# Fitting a nanobody to the loops and helices of a dehydratase

A greasy protein surface interrupted by exposed backbone poses a double problem: a binder has to cover the nonpolar side chains while finding hydrogen-bond partners for the peptide groups it shields from water. A nanobody (VHH) faced such a site on a 3-hydroxyacyl-ACP dehydratase from Flavobacteriaceae. Nothing was measured at the bench, and all structures and effects on binding were computed.

Target sequence: MNLDNFYKIQSRKLVDESSLSVTLQLNDAHIIYTGHFPNHPVLPGVAMFQIIKELSEEHFNTTFFMQHVSRAKFLNLVDPFQNNVLVFQLVFQQEENTLKVKNSTTFANGVSVMQCSLVFRELC

Starting nanobody: EVQLVESGGGVVQPGGSLRLSCAASGFIFSIYDMSWVRQAPGKGPEWVSYIMVDNSNARYADSVKGRFTISRDNSKNTLYLQMNSLRPEDTALYYCAKPKSVFSPGAVDLSSQGTLVTVSS

Predicted complex (target, then binder):
């Protein structure tokens, strides 16, 4: 299952054999921001991990299960009314039935938002 | 099953301090941003505070900003709320809250119990 009407991909660039750069625009009109949180809109942290999962699934054309998140560090909260464009720099390491992903996420101007490492398991 | 168990509530005089704890189990705590919500007698639920998956970024309702501090210890699956300079208006049943799923990030799970904080002179 994917996030419903949450973002739109603006561009996708293969940086090298195992690195992907994705620019996307958040839907700042999404109903979530009325309740998360009143007068303090924040992109939920779990949504950022789900976005990375969806970008990885599209790139590899397969379905993953999120097994582990590590080394997560949030440098800036995302208010989509102030900044709705995010750049995900993804570095993949594929092993047997698992995928390791290192993510560096920035705003469009290069200011860092989040860094994390994820482990996905292929569902097959 | 998801379990959120709050503790640390009690009776305290205005100006006092309390530290609430929320013990989490039944899910991978370290990947969920977490919230505190409170409900005063006869009122609807009020969002209090929010923290991302680590301690580097947090948000607070205007009514508690500067007095309350949210934190977490992912190695212990525990969420905390340090409450300082307590006021009678802070009297409420306090709940920790987890996003219900990554597919409905605005929906949250609340425990059925909470921990009661009473601020009275």
């Amino acid at each position: 299952m994917n996030l419903d009407n949450f973002y739109k991909i603006q561009s996708r660039k293969l940086v090298d054999e195992s690195s992907l750069s994705v620019t996307l625009q958040l839907n700042d009109a999404h109903i979530i921001y009325t309740g998360h949180f009143p007068n303090h809109p924040v992109l939920p942290g779990v949504a950022m991990f789900q976005i990375i999962k969806e970008l990885s699934e599209e790139h590899f054309n397969t379905t993953f299960f999120m097994q582990h998140v590590s080394r997560a560090k949030f440098l800036n909260l995302v208010d989509p009314f102030q900044n709705n464009v995010l750049v995900f720099q993804l570095v993949f390491q594929q092993e047997e039935n698992t995928l390791k992903v290192k993510n560096s996420t920035t705003f469009a101007n290069g200011v860092s938002v989040m860094q994390c490492s994820l482990v996905f398991r292929e569902l097959c | 099953e998801v379990q959120l168990v709050e503790s640390g509530g009690g009776v305290v005089q205005p100006g006092g301090s309390l530290r609430l704890s929320c013990a989490a189990s039944g899910f991978i705590f370290s990947i969920y941003d977490m919230s505190w919500v409170r409900q005063a007698p006869g009122k609807g639920p009020e969002w209090v505070s929010y923290i991302m998956v680590d301690n580097s970024n947090a948000r607070y309702a205007d009514s508690v900003k500067g007095r309350f501090t949210i934190s977490r210890d992912n190695s212990k699956n525990t969420l905390y709320l340090q409450m300082n300079s307590l006021r009678p208006e802070d009297t409420a049943l306090y709940y920790c809250a987890k996003p219900k799923s990554v597919f409905s990030p605005g929906a949250v799970d609340l425990s059925s119990q909470g921990t009661l904080v009473t601020v009275s002179s």

Numbering is sequential along each chain and follows no antibody scheme. Residues belong to the nanobody unless identified as the target's, and CDR1, CDR2 and CDR3 are its binding loops.

At the start, D33 and Y50 hydrogen-bonded to the backbone around target G45, while S56 and N57 did so at target F74. Around them, nonpolar side chains covered target F37, V46, F49 and L77. Each trial changed the baseline, meaning the best design up to that point, and was compared with it.

## Trial 1: N57Y+P99E

N57Y+P99E was predicted to be damaging and was dropped. N57, in CDR2, had bonded to the backbone of target F74, while P99, in CDR3, had rested against target V46. The variant could not be placed reliably, leaving its contacts unknown. Losing the amide or bringing a charge beside valine could each have been responsible.

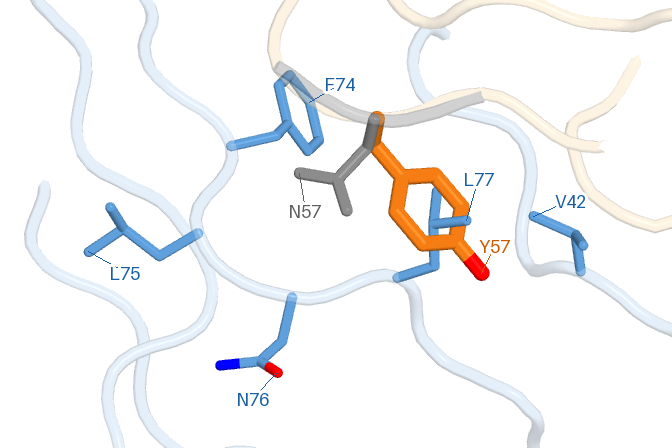
N57Y near target F74 and L77, with the variant laid onto the earlier design's pose; close-ups show the old side chain in gray, the new in orange and target residues in blue. Each close-up shows one of several predicted models, with close polar atoms joined by dashes; only those that persist from model to model count as bonds in the text.

## Trial 2: Y32F+A107L

The predicted effect of Y32F+A107L was positive, and both changes entered the baseline. In CDR1, F32 lay against target V46 as the tyrosine had, suggesting that the hydroxyl was dispensable beside this nonpolar partner. Position 107, in CDR3, made no lasting target contact before or after. The contacts therefore did not explain the gain.

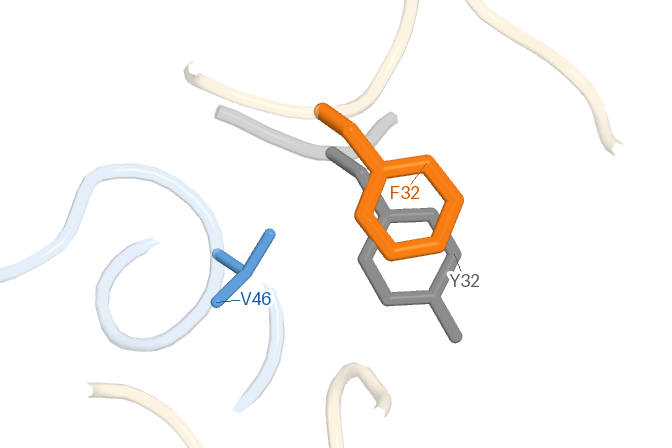
Y32F beside target V46.

## Trial 3: V53W+F103L

V53W+F103L was predicted to be strongly deleterious, so the baseline stood. V53, in CDR2, had nestled among target F49, A72 and F74, and F103, in CDR3, had met target M1 and Q50. No dependable arrangement emerged for the variant. Tryptophan may have been too bulky, or leucine a poor substitute for a flat ring.

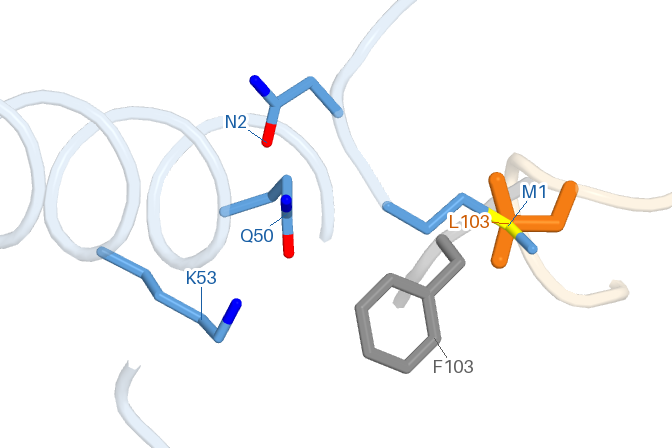
F103L near target M1 and Q50, with the variant superimposed on the earlier pose.

## Trial 4: S35R+Y50A

For S35R+Y50A, the predicted effect was sharply negative, and neither change was kept. Y50, at the start of CDR2, had covered target H36, F37 and V42 while bonding to the backbone of target G45. S35, just past CDR1, had only grazed target F37. The new binding geometry was uncertain, but alanine could do neither of tyrosine's jobs, and arginine may have crowded the interface.

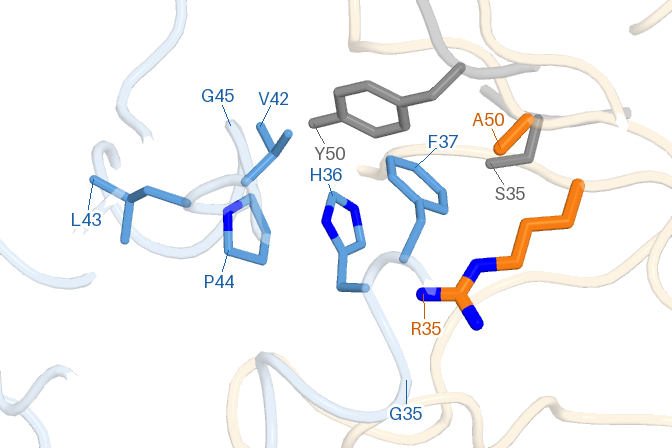
Y50A and S35R near target H36, F37, V42 and G45.

## Trial 5: I31L+S101K

I31L+S101K was predicted to be highly damaging and was discarded. I31, in CDR1, had leaned on V69 in a target strand, while S101, in CDR3, had brushed target V46. The variant had no trustworthy placement. Lysine may have put a charge against nonpolar surface, although leucine's different branching could also have mattered.

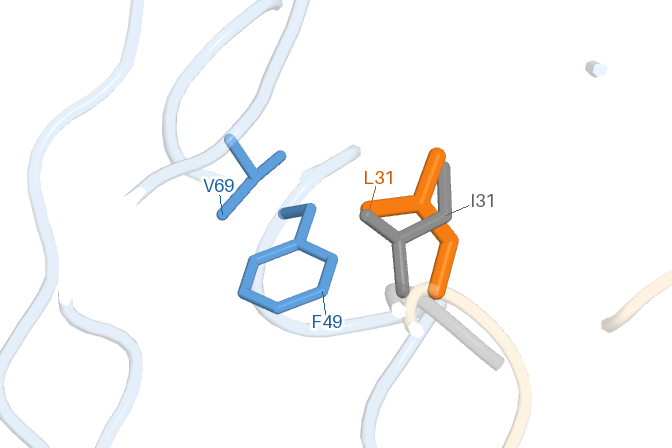
I31L beside target F49 and V69.

## Trial 6: V53L+F103R

A large negative effect was predicted for V53L+F103R, leaving the baseline unchanged. V53 had contacted target F49, A72 and F74, and F103 target M1 and Q50, but their replacements could not be located with confidence. As in trial 3, position 53 grew while position 103 lost its ring, so the two possible causes remained entangled.

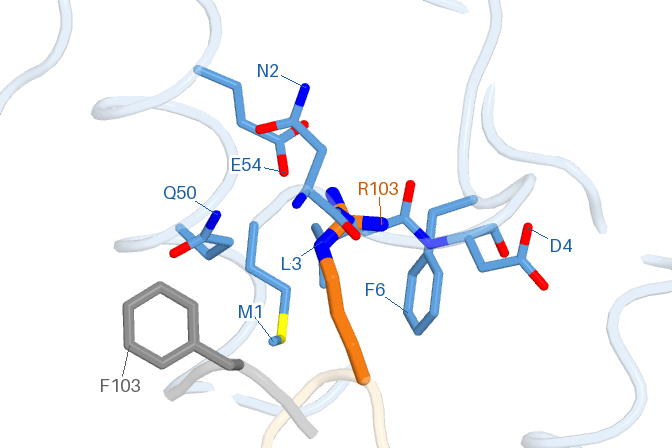
F103R near target M1, Q50 and E54, with the variant overlaid on the earlier pose.

## Trial 7: Y50S+N57M

Y50S+N57M was predicted to be severely deleterious and went no further. Y50 and N57 had bonded to the target backbone at G45 and F74, respectively, and the variant's pose was unresolved. Serine retained a hydroxyl but probably lacked tyrosine's reach, while methionine offered no equivalent of asparagine's amide.

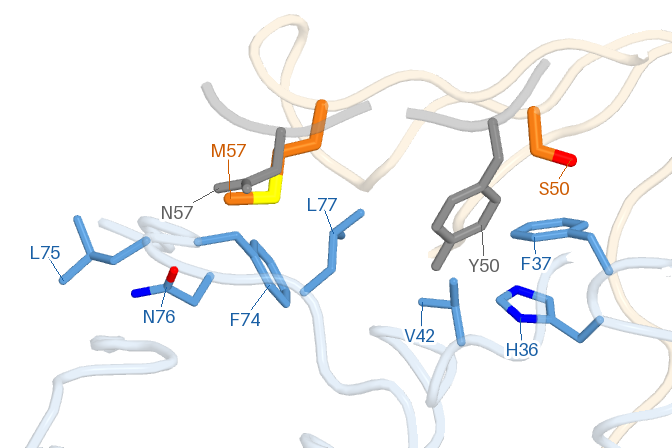
N57M and Y50S near target F37, V42, F74 and L77.

## Trial 8: V53G+D54N

V53G+D54N was predicted to be beneficial, and this CDR2 pair was carried forward. G53 gave up valine's contacts with target F49 and A72 and only skimmed target F74. N54, however, lay against that phenylalanine and bonded to its backbone, where aspartate had made only glancing contact. Elsewhere, V102 gained target A47, and F103 gained target N2 and L3.

Unlike a charged aspartate, asparagine can donate a side-chain hydrogen bond, and glycine may have let the loop settle to use it. Neither change was tested alone.

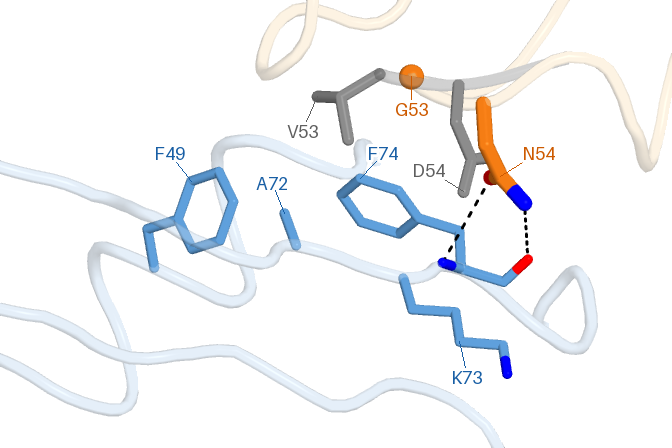
D54N and V53G beside target F49, A72, K73 and F74.

## Trial 9: V102F+P105D

The predicted effect of V102F+P105D was strongly negative, and the pair was set aside. Both CDR3 residues had faced target helices, V102 meeting target V46 and A47, and P105 meeting target I32. No reliable complex was obtained. Phenylalanine may have overfilled the space, or aspartate may have been costly to strip of water beside isoleucine.

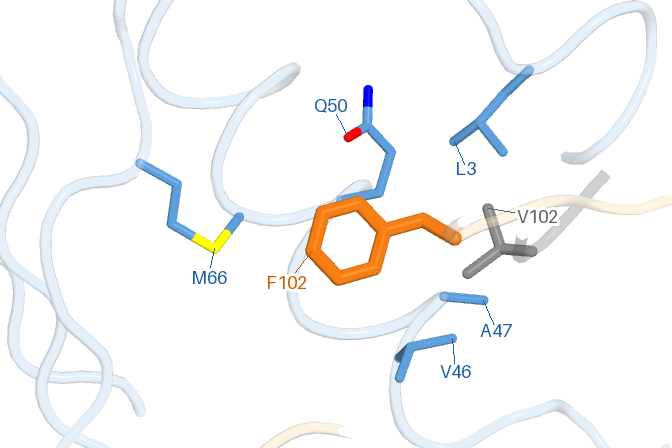
V102F near target V46, A47 and Q50.

## Trial 10: R59F+P105Y

R59F+P105Y was predicted to be very damaging, so the baseline remained. R59, just beyond CDR2, had lain along target L77, and P105 against target I32. Where the new rings sat was unclear. Nonpolar partners can suit aromatics, so the trouble may have been their shape or the loss of proline's restraint on the loop.

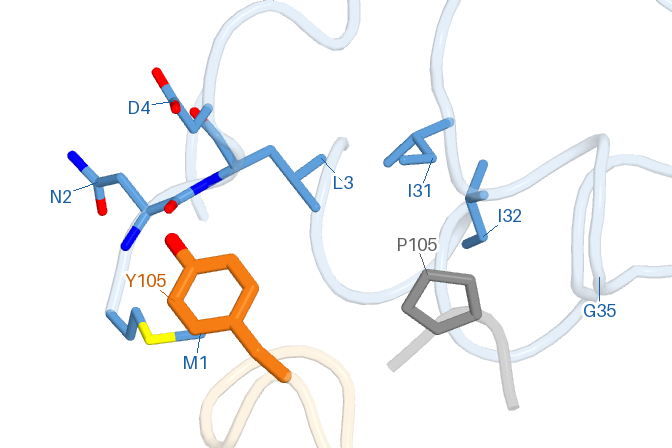
P105Y near target L3 and I32, with the variant laid onto the earlier pose.

## Trial 11: P105S+L107N

P105S+L107N was predicted to be deleterious and was not retained. Proline's contact with target I32 gave way to a faint touch of serine on target N2 and I32, and F103 lost target M1. Position 107 still had no stable target partner. A smaller, more flexible residue at 105 may have loosened CDR3, though an indirect effect of L107N remained possible.

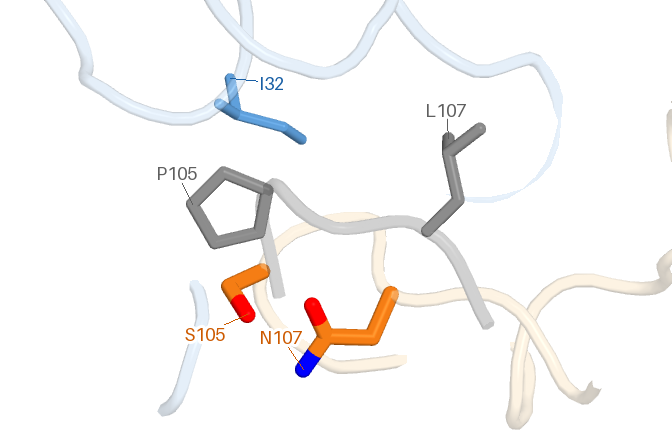
P105S and L107N with target I32, the old binder laid onto the new pose.

## Trial 12: A58F+R59W

For A58F+R59W, the predicted effect was negative, and the baseline held. Position 58 only grazed target L77 in either form, while W59 traded arginine's contact with that leucine for target F37 and H40. Meanwhile, W47 lost contact with target H40, and the hydrogen bonds from D62 to target H40 and from N54 to the target F74 backbone disappeared. The new ring may have won its contacts by displacing more useful ones.

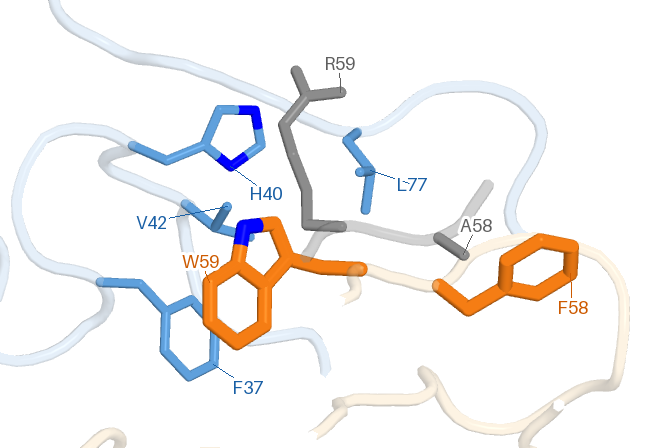
R59W and A58F near target F37, H40, V42 and L77.

## Trial 13: Y50R+N57W

Y50R+N57W was predicted to be heavily damaging and was rejected. Y50 had combined broad side-chain contact with a bond to the target G45 backbone, and N57 had bonded to the backbone of target F74 and L75. The variant's orientation was undetermined. As with earlier replacements at these positions, the new side chains probably failed to match both the shape and the bonding geometry of the originals.

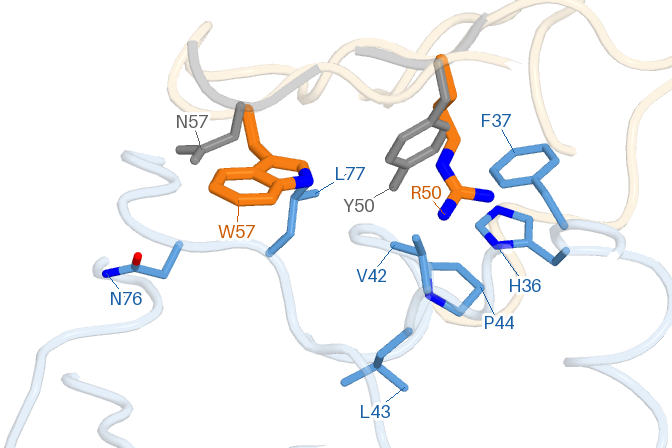
Y50R and N57W near target F37, V42 and L77, with the variant superimposed on the earlier pose.

## Trial 14: M52L+S56P

M52L+S56P was predicted to be highly advantageous, and both CDR2 changes joined the baseline. L52 kept methionine's contacts with target F74 and L77. P56 gave up serine's bond to the target F74 backbone and made no persistent contact. In CDR3, P105 gained target L3, F6 and A47, while V102 lost target A47 and F103 lost target N2 and L3.

Leucine and proline are less flexible than the residues they replaced, so a stiffer CDR2 may have reseated the nanobody and outweighed the lost bond. Their separate contributions were unknown.

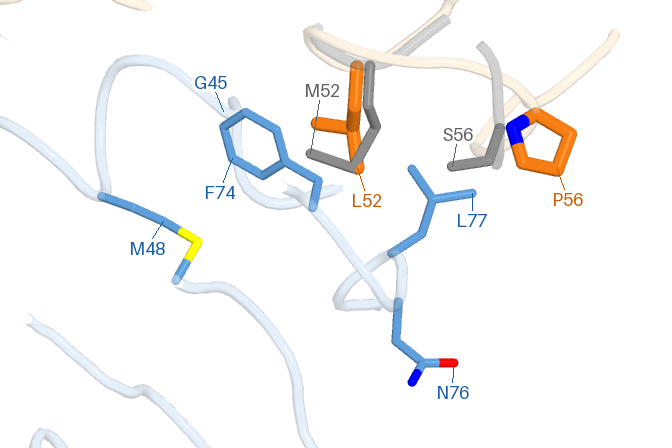
M52L and S56P near target F74, N76 and L77.

## Trial 15: I31N+F103Y

The predicted effect of I31N+F103Y was markedly negative, and neither change was adopted. I31 had covered target F49 and V69, and F103 had met target M1 and Q50. The variant could not be positioned with any certainty. Both changes added polar groups to hydrocarbon contacts, where they may have lacked hydrogen-bond partners.

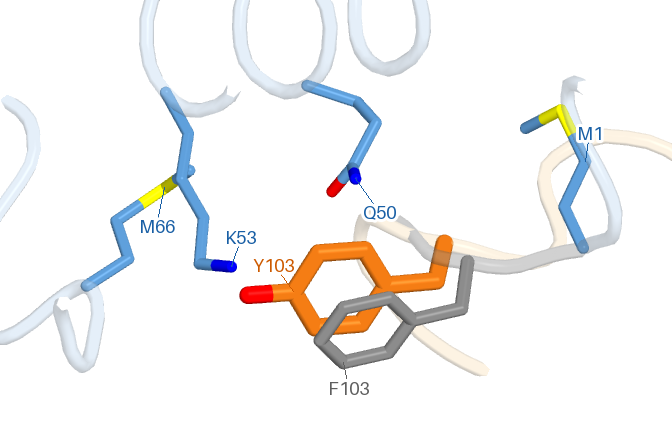
F103Y near target M1, Q50, K53 and M66.

## The resulting design

The best design came from trial 14 and carried Y32F+M52L+V53G+D54N+S56P+A107L. Its predicted advantage over the start was large, and its interface was modelled with confidence.

Final sequence: EVQLVESGGGVVQPGGSLRLSCAASGFIFSIFDMSWVRQAPGKGPEWVSYILGNNPNARYADSVKGRFTISRDNSKNTLYLQMNSLRPEDTALYYCAKPKSVFSPGLVDLSSQGTLVTVSS

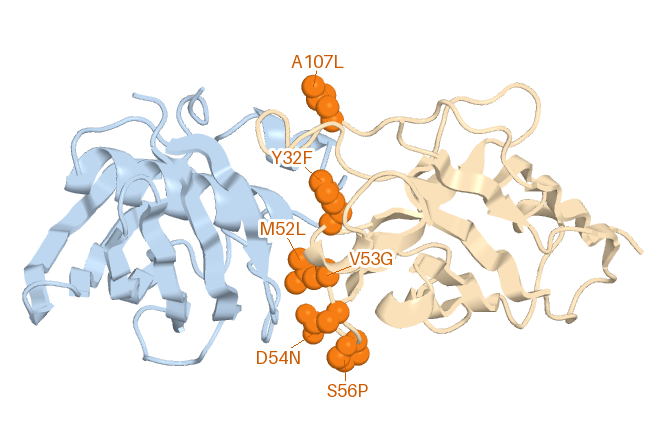
The whole final complex, with the target pale blue, the binder pale orange and side chains that differ from the start as orange spheres.

## What this target wants from a binder

The predictions favored well-placed polar groups facing the target's backbone: D33 at target G45 and V46, Y50 at target G45, and the amides of N54 and N57 at target F74. D62 added a bond to target H40.

Around these bonds, they favored closely fitted nonpolar cover. The rings of W47 and Y50 met the loop around target F37, L52 met target F74 and L77, and I31 met target F49 and V69. F32, P99 and V102 surrounded target V46, while F103 and the compact P105 reached the target's N-terminal residues. Glycine at 53 and proline at 56 made little contact and may have shaped CDR2.

Because changes came in pairs, warnings about single positions remained inferences. The predictions disfavored pairs that replaced Y50, N57, F103 or P105, enlarged position 53 or 102, put an aromatic ring at 59, or brought polar or charged groups to the nonpolar contacts at 31 and 99. Overall, they favored keeping the main backbone bonds and surrounding them with snug side chains over adding bulk.